Scientist: The surface this nanobody covers on bacterial adenosylcobinamide kinase is a patch of helices and loops.

The target sequence is: MILVTGGMKSGKSRFALNKALGYAKRAFLATGVPFDDEMTERILKHKQERGKLFDTYEEPIHVSNVLKQLDGTYDVILFECITTYLGNLYHYKAEIEKSLNELVDTLSQMKSEVIVVTNEVGWSIVPENKLAREYIQTLGKLNNTLARISQEVYLVVAGIGVRIK

The starting nanobody is: QVQLQESGGGLVQAGGSLRLSCAVSGSVSIIQVMDWYRQAPGKQRELVASLLWFGATEYADSVKGRFTITRDNAKNTVYLQMNSLKPEDTAVYYCHAAQLFRTARGGPGEYWGQGTQVTVSS

Co-folded model of the target and the binder:
């Protein structure tokens, strides 16, 4: 797999999209869930921008099942994104550890290439809110695990991707 | 930049209710956590309620079941509904916002309102 990380609005989504365009048969796995009208507009805009270039799959929770179903059918699966997926697990009170273990196992065994987008947390503040702290720690641990199983890791800063693995 | 403006504080009798508002302006899309803190005279500032961007909430034990944090995204406003108020709820209440992720323009960071006084008389 290929891991793409960086800050918010770093250009990592466009970098990952451009990298996926190098493959013939492409799937887009979207984990966005509309919590409000602003989020709904973002989801619609992303669909319009990629509509003819990718087969789009929307799954906020059961991502590992979708990845297994798509494996071998597509040359690349663009998974956008880990940050939103983890937020969905917390929002719907899913079994976090079980879900993340299944995801890592699935990604490590895939025949299709998977480009996974996440947020870098090495520069995050330590919030006082207990749930926010747990989220940041869990995301950091997950990103470390994903980087370890990835063949390539990119850090995107100011729209420029730097290969770090 | 994010700017926070509290309103709705005042004097209320014990057992009464009050709703605080926090109007959020500026780069609101960079904020992940909205909080209410309070500080009584001579005490440390304490976290009262939190609302995360994915909808999860957290409350101090002293206010659970009495206080509710909510958000109106159309108005970019966060509320603290305070019911069954006690004299020990008397404090200056602060709205707080946290940017947890860096952007190209800066961060992470925290933003504070000026505070609003809540006084609960017996």
């Amino acid at each position: 797999m290929i891991l793409v990380t960086g800050g918010m609005k770093s250009g990592k989504s466009r970098f990952a999209l451009n990298k996926a365009l190098g493959y013939a048969k492409r799937a887009f796995l979207a984990t966005g869930v509309p919590f409000d009208d602003e989020m709904t507009e973002r989801i619609l805009k992303h669909k319009q921008e990629r509509g003819k270039l990718f087969d789009t799959y929307e799954e906020p929770i059961h991502v590992s099942n979708v990845l297994k179903q798509l494996d071998g059918t597509y040359d690349v699966i663009l998974f956008e994104c880990i940050t939103t997926y983890l937020g969905n697990l917390y929002h719907y009170k899913a079994e976090i550890e079980k879900s993340l273990n299944e995801l890592v196992d699935t990604l490590s065994q895939m025949k299709s290439e998977v480009i996974v987008v996440t947020n870098e947390v090495g520069w995050s503040i330590v919030p006082e809110n207990k749930l926010a702290r747990e989220y940041i720690q869990t995301l950091g641990k997950l990103n470390n695990t994903l980087a370890r199983i990835s063949q390539e890791v990119y850090l995107v800063v100011a729209g420029i991707g730097v290969r770090i693995k | 930049q994010v700017q926070l403006q509290e309103s709705g504080g005042g004097l209320v009798q014990a057992g009464g209710s009050l709703r605080l508002s926090c109007a959020v302006s500026g780069s609101v899309s960079i904020i992940q956590v909205m909080d209410w803190y309070r500080q009584a005279p001579g005490k440390q500032r304490e976290l009262v309620a939190s609302l995360l961007w994915f909808g999860a909430t957290e409350y101090a034990d002293s206010v659970k079941g009495r206080f509710t944090i909510t958000r109106d995204n159309a108005k970019n406003t966060v509320y603290l509904q305070m019911n069954s108020l006690k004299p020990e709820d008397t404090a200056v209440y602060y709205c707080h916002a946290a940017q947890l992720f860096r952007t190209a323009r800066g961060g992470p960071g925290e933003y504070w309102g000026q505070g609003t006084q809540v006084t609960v008389s017996s």

Colleague: All the structures and binding effects we discuss are computed, not measured. Numbering runs sequentially along each chain, without an antibody scheme. Each variant is built on and compared with the incumbent, the best design so far.

Scientist: Binder Met34, in CDR1, has no stable contact with the target. Does the M34L variant gain or lose affinity?

Colleague: Neither; predicted affinity is about the same, so the incumbent stays. Leucine makes no lasting contact either.

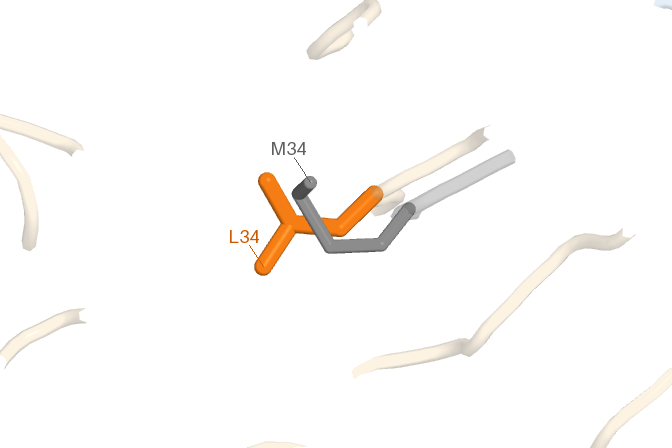
M34L is shown with the old side chain gray and the new one orange; target residues, blue in close-ups, are too distant to appear here. Only one of the repeated predictions is pictured each time, with dashes for its possible hydrogen bonds; the text follows the consensus of the predictions, so the two can differ.

Scientist: Binder Ile30 grazes target Met8. Binder Phe54 rests against target Gly87, Tyr90 and Tyr135, its backbone hydrogen-bonding to His91. Binder Leu100 contacts target Ile125, Pro127 and Ile136, with a backbone bond to Ser124. Is binding better or worse after I30L, F54H and L100F?

Colleague: Worse, by prediction. The variant has no reliable bound arrangement, so contacts cannot tell us which swap is responsible.

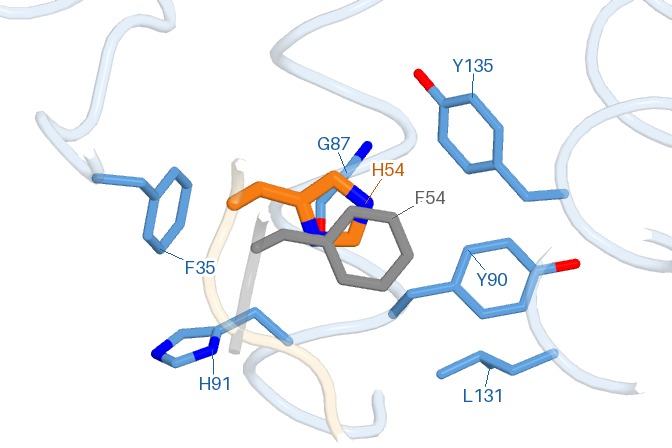
F54H is shown with target Gly87, Tyr90, His91 and Tyr135.

Scientist: Hypothetically, would L100N alone, replacing that CDR3 leucine beside target Ile125, Pro127 and Ile136, make binding worse or better?

Colleague: Worse in the model, again with uncertain placement. A polar amide probably suits those hydrophobic neighbors poorly, since it gives up water without finding good partners.

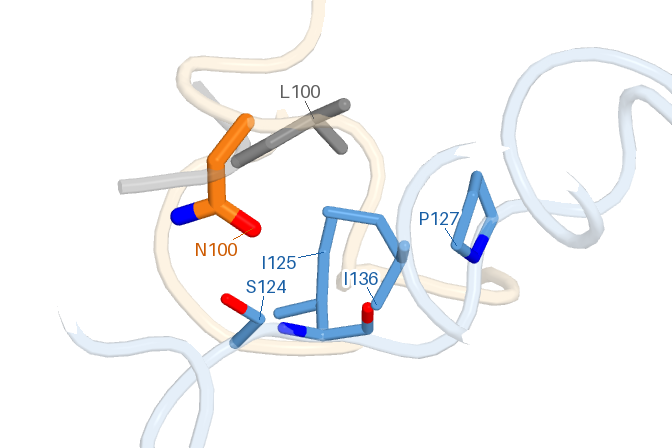
L100N is overlaid on the earlier pose with target Ser124, Ile125, Pro127 and Ile136.

Scientist: Binder Phe101 meets target Met8, Thr83, Asn119, Ile136 and Leu139, while binder Arg102 pairs backbones with target Met8. What's the outcome of F101L and R102E, with F54Y beside the target tyrosines?

Colleague: No meaningful predicted shift, so the incumbent stands. Binder Tyr54 keeps its partners, while Leu101 retains only target Met8 and Asn119. Binder Glu102 adds a backbone bond to target Glu120 and contacts Gly122. Gains may offset losses.

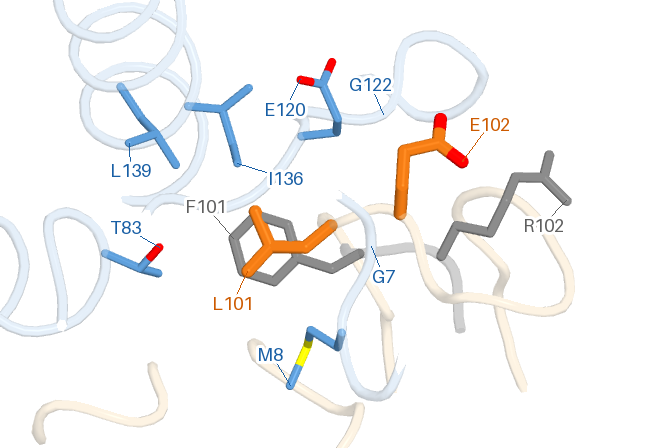
F101L and R102E are shown with target Met8, Thr83, Glu120, Gly122, Ile136 and Leu139.

Scientist: Binder Ser29, in CDR1, hydrogen-bonds to target Lys9. Tell me whether S29T gains or loses affinity.

Colleague: Neither; computed affinity is similar, and serine stays. Threonine also carries a hydroxyl and preserves the bond.

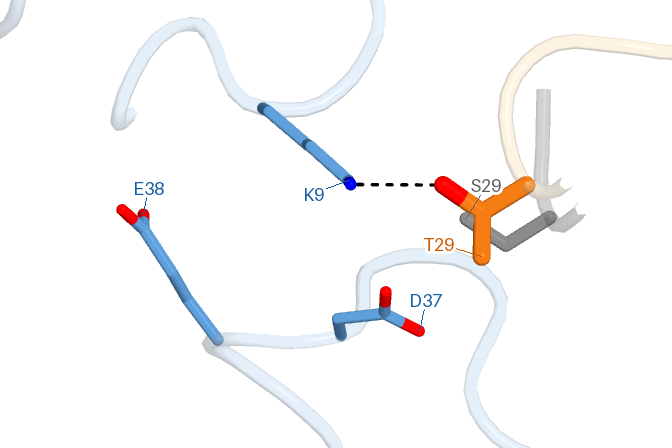
S29T is shown with target Lys9, Asp37 and Glu38.

Scientist: Binder Glu110, in CDR3, lies against target Ile125. Would the nanobody bind better or worse after E110D?

Colleague: Better, the prediction says, making this the incumbent. The shorter aspartate keeps the charge and the contact. Binder Phe54 gains target Phe35, and binder Phe101 trades target Ile136 for Tyr135, but nothing clearly explains the improvement.

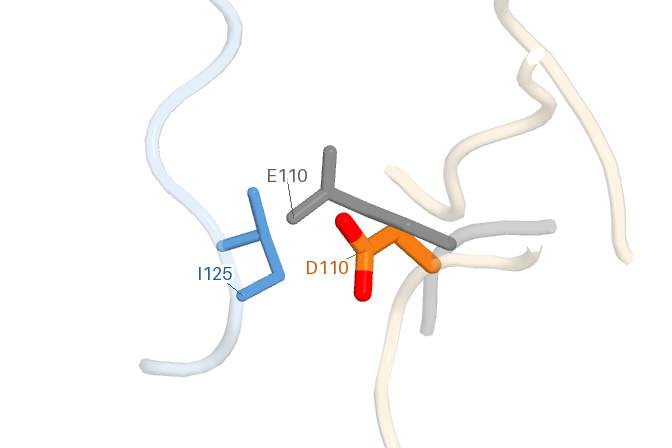
E110D is shown beside target Ile125.

Scientist: Binder Ser29 bonds to target Lys9, binder Asp110 touches target Ile125, and binder Gln99 has no steady partner. Do S29D, Q99R and D110L together gain or lose affinity?

Colleague: They lose predicted affinity. Binder Asp29 forms a salt bridge with target Lys9, while binder Leu110 contacts target Ile125 and binder Arg99 brushes it. These plausible contacts leave the loss unexplained.

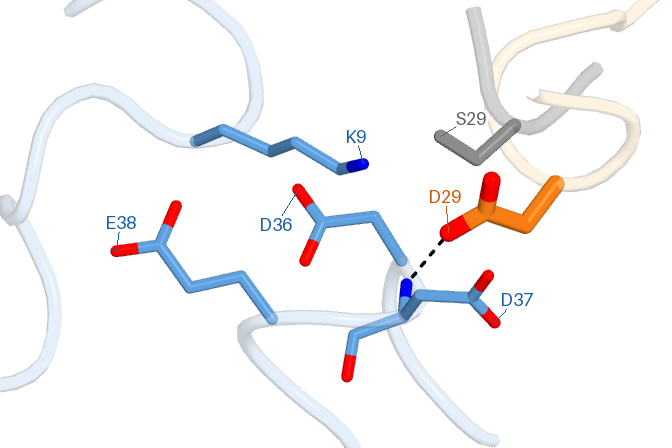
S29D is shown with target Lys9, Asp36, Asp37 and Glu38.

Scientist: Binder Gly109, in CDR3, only skims target Ile125. Would G109Q make binding worse or better?

Colleague: Far worse, as modelled. Glutamine still only skims that residue, and binder Asp110 loses its contact there while binder Pro108 gains one. The loop may accommodate a larger side chain poorly in this particular design.

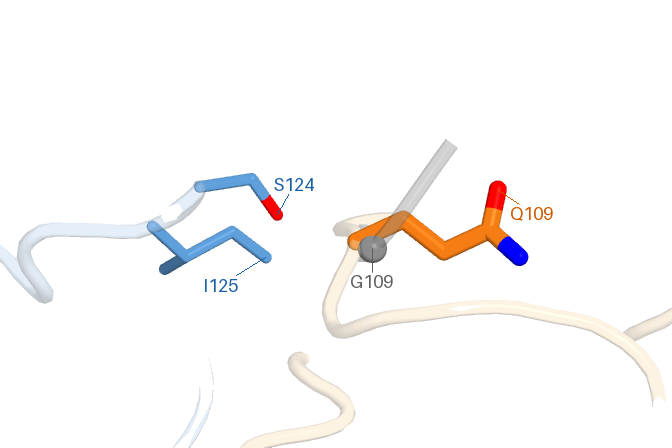
G109Q is shown with target Ser124 and Ile125.

Scientist: Binder Leu52, in CDR2, sits on target Leu131 and Ala132. Binder Gln32 and Ala56 lightly touch target Met8 and Leu131, respectively. What's the outcome of Q32S, L52A and A56V?

Colleague: A predicted reduction. Binder Val56 settles against target Leu131, but binder Ser32 has no stable partner and Ala52 merely grazes target Asn129. Hydrogen bonds to target Lys9 and Glu128 also disappear. Lost bulk at position 52 is a plausible cause, though it isn't isolated.

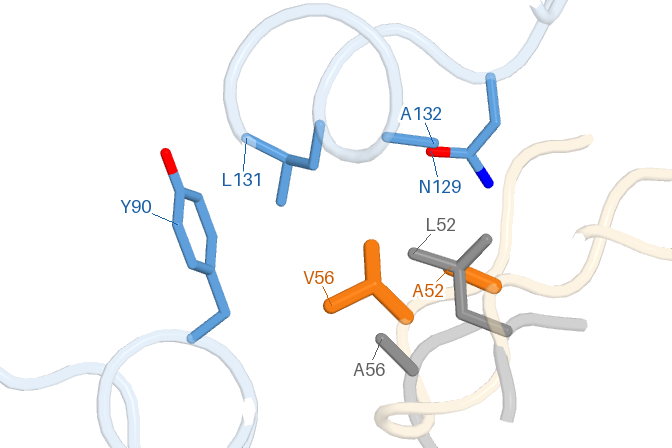
L52A and A56V are shown with target Tyr90, Asn129, Leu131 and Ala132.

Scientist: Binder Trp53 and Phe54 both contact target Phe35 and Tyr135, and the latter also reaches target Gly87, Tyr90 and His91. Do W53L and F54I, with S29T beside target Lys9, gain or lose affinity?

Colleague: They lose affinity in the model, and the binder shifts. Its Thr29 and Leu53 keep their partners, but Ile54 has no steady contact. A branched aliphatic side chain probably cannot replace a flat ring against this helical surface, although the other swaps may contribute.

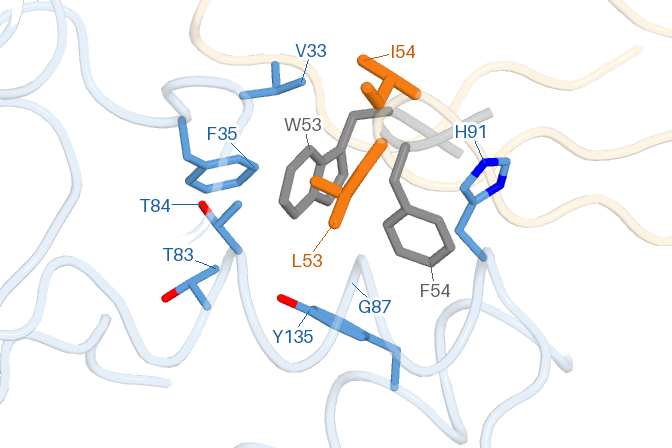
F54I and W53L are shown with target Phe35, Gly87, His91 and Tyr135.

Scientist: Binder Leu52 still sits on target Leu131 and Ala132, with binder Ala56 grazing target Leu131 and binder Gly109 grazing target Ile125. Is binding better or worse after L52F, A56V and G109Q?

Colleague: Better, by prediction, and all three enter the incumbent. Binder Phe52 spans target Asn129, Leu131 and Ala132, and binder Val56 reaches target Tyr90 and His91. Binder Asp35 gains a hydrogen bond to target Asn129, while binder Gln109 still hardly touches target Ile125. Broader CDR2 packing may outweigh the glutamine's earlier cost, or change how it fits.

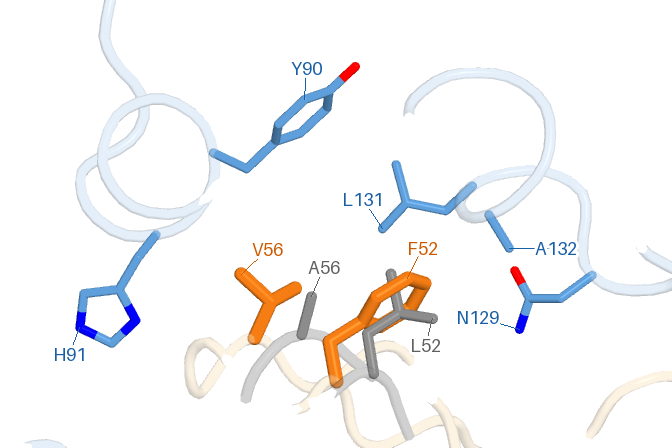
L52F and A56V are shown with target Tyr90, His91, Asn129, Leu131 and Ala132.

Scientist: Binder Ala98, in CDR3, makes no consistent target contact. Would A98L make binding worse or better?

Colleague: Better, as computed, so this becomes the incumbent. Leucine reaches target Pro127, which binder Leu100 gives up. The longer nonpolar side chain likely fills space beside the proline ring.

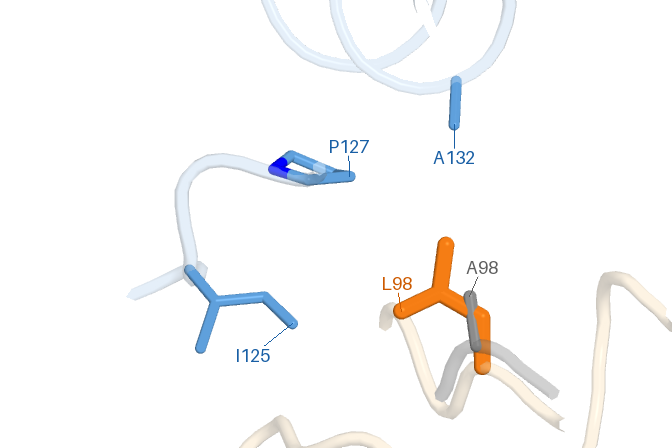
A98L is shown with target Ile125, Pro127 and Ala132.

Scientist: Binder Ser50 hydrogen-bonds to target Asn129. Binder Val56 and Leu100 touch target Tyr90 and Ile136, respectively, and binder Phe101 nestles among target Met8, Thr83, Asn119, Val121, Tyr135 and Leu139. What's the outcome of S50F, V56N, L100I and F101Y?

Colleague: A large predicted reduction, with no dependable placement on the target. Removing serine's bonding hydroxyl or burying tyrosine's could be costly, but the four swaps cannot be separated.

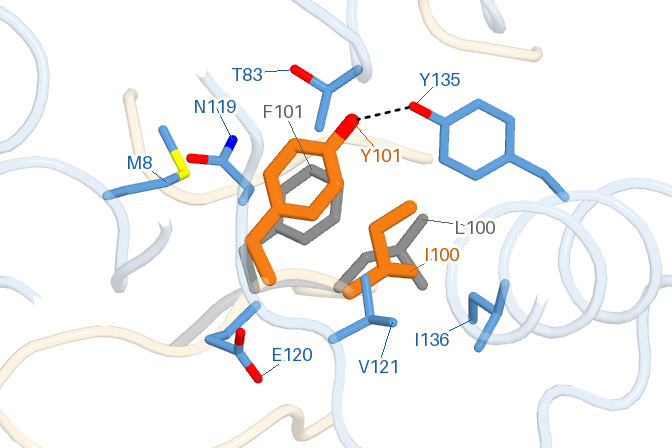
F101Y and L100I are shown with target Met8, Thr83, Asn119, Tyr135 and Ile136.

Scientist: Binder Phe52 covers target Asn129, Leu131 and Ala132. Tell me whether reverting it with F52L gains or loses affinity.

Colleague: It loses predicted affinity. Leucine no longer covers target Asn129, binder Asp35 loses its bond there, and binder Arg45 loses a salt bridge to target Glu128. This single swap supports a role for the ring, perhaps in seating the nearby polar contacts.

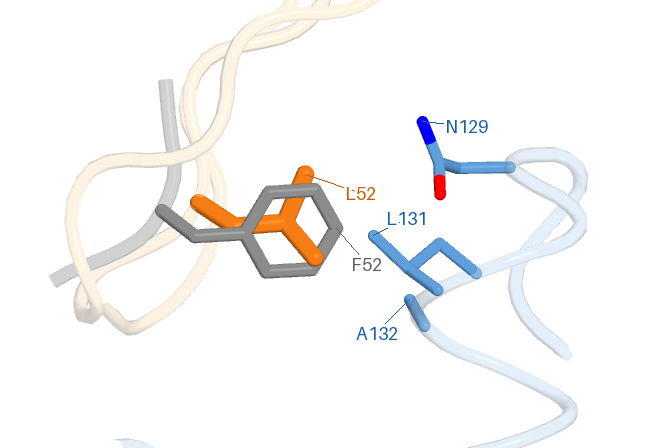
F52L is shown with target Asn129, Leu131 and Ala132.

Scientist: Binder Ile30 just brushes target Met8. Would the nanobody bind better or worse after I30Y?

Colleague: Neither; it is expected to be similar, and the incumbent holds. Tyrosine lies against target Met8 and Lys9, but the added contact brings no clear benefit.

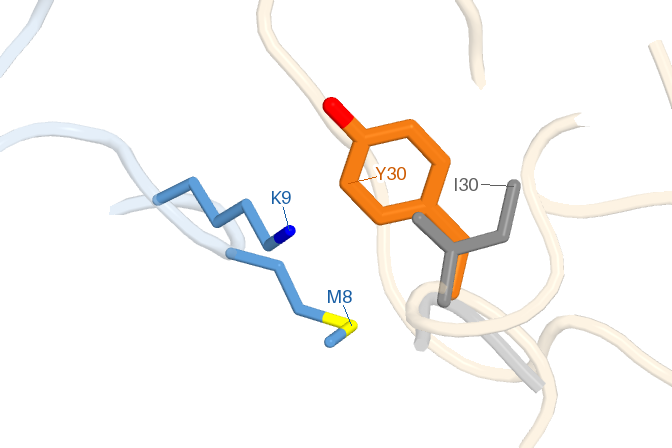
I30Y is shown with target Met8 and Lys9.

Scientist: Binder Thr103, in CDR3, also grazes target Met8. Hypothetically, would T103A make binding worse or better?

Colleague: Worse, in the prediction. Alanine keeps the faint contact, but binder Asp35 and Phe101 lose target Asn129 and Val121, respectively. Other contacts form, so the cause is unclear and may be indirect.

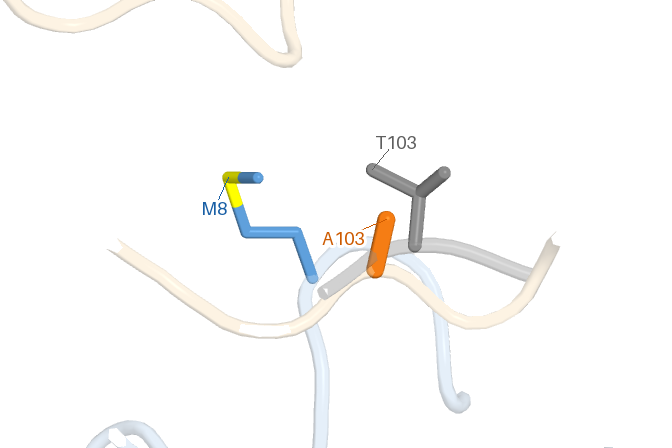
T103A is shown beside target Met8.

Scientist: Binder Trp53 rests on target Tyr135. Binder Arg102 pairs backbones with target Met8, which binder Ile30 and Thr103 skim. What's the outcome of I30Y, W53F, R102A and T103A?

Colleague: A predicted improvement, and the incumbent takes all four. Binder Tyr30 covers target Met8 and Lys9, binder Phe53 keeps target Tyr135, and binder Ala103 brushes target Gly7 and Met8. Binder Ala102 and Leu100 add backbone bonds to target Glu120 and Gly122, respectively. Since I30Y alone is neutral and T103A alone unfavorable, the gain probably involves W53F, R102A or the combination.

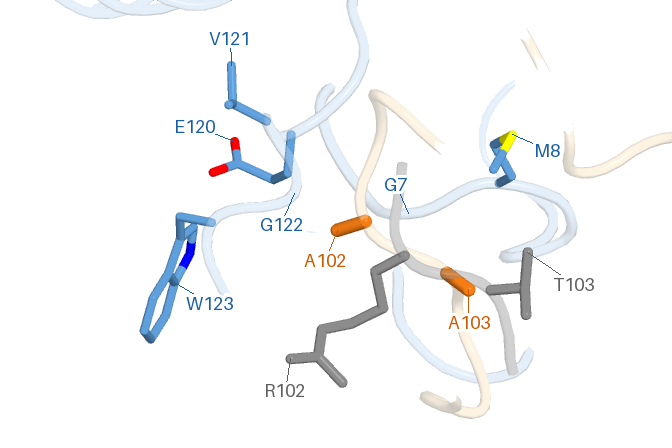
R102A and T103A are shown with target Gly7, Met8, Glu120 and Gly122.

Scientist: Binder Phe53 now lies against target Tyr135. Does F53L gain or lose affinity?

Colleague: It loses a great deal of predicted affinity. Leucine still touches that tyrosine, but binder Phe54 loses target Tyr90, binder Gln99 loses target Met8, and binder Gln109 loses a bond to the backbone of target Trp123. An aromatic ring here may brace the wider interface.

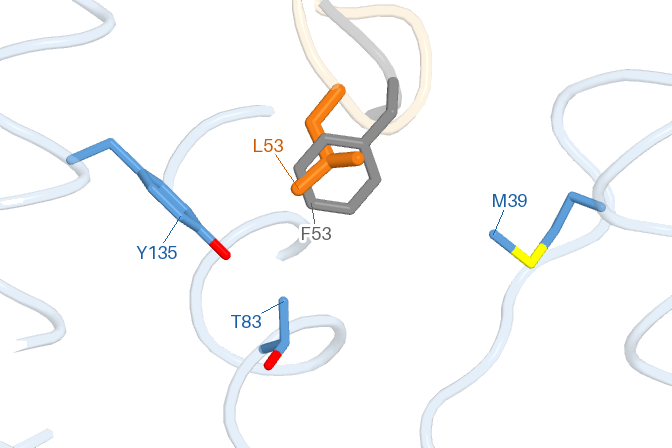
F53L is shown with target Met39, Thr83 and Tyr135.

Scientist: Which design comes out best overall?

Colleague: The one carrying I30Y, L52F, W53F, A56V, A98L, R102A, T103A, G109Q and E110D. It is predicted to bind far better than the start, with a confidently modelled interface.

Its sequence is: QVQLQESGGGLVQAGGSLRLSCAVSGSVSYIQVMDWYRQAPGKQRELVASLFFFGVTEYADSVKGRFTITRDNAKNTVYLQMNSLKPEDTAVYYCHALQLFAAARGGPQDYWGQGTQVTVSS

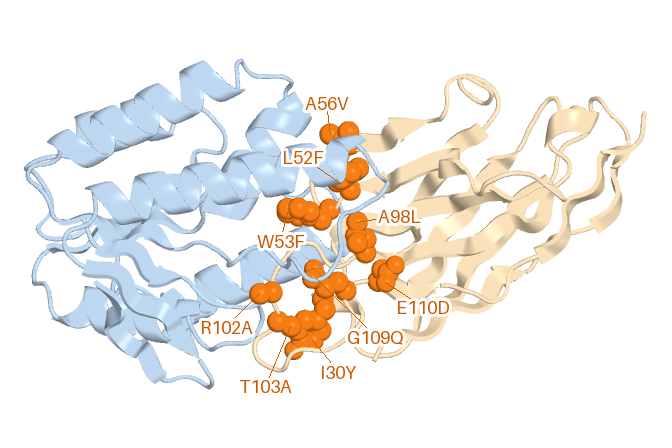
The final complex shows the target in pale blue and the binder in pale orange, with side chains that differ from the start as orange spheres.

Scientist: So what does this target want from a binder?

Colleague: The predictions favor an aromatic CDR2: binder Phe52 over target Asn129, Leu131 and Ala132, binder Phe53 against target Tyr135, and a phenylalanine or perhaps tyrosine at 54 beside target Gly87 and Tyr90. In CDR3 they favor hydrophobic bulk, with binder Leu98 on target Pro127, binder Leu100 on target Tyr135 and Ile136, and binder Phe101 among target Met8, Thr83 and Leu139.

Polar contacts complete the modelled interface. Binder Asp35 and Ser50 bond to target Asn129, and binder Arg45 pairs with target Glu128. Position 102 bonds through its backbone, so alanine can serve, and aspartate is favored over glutamate at 110. Binder Gln109 ends up bonding to target Trp123 and Ser124, but both G109Q and T103A are unfavorable when tried alone.

The predictions argue against polar asparagine at 100, against shrinking position 52, and against trading the CDR2 rings for aliphatic side chains, especially at 53.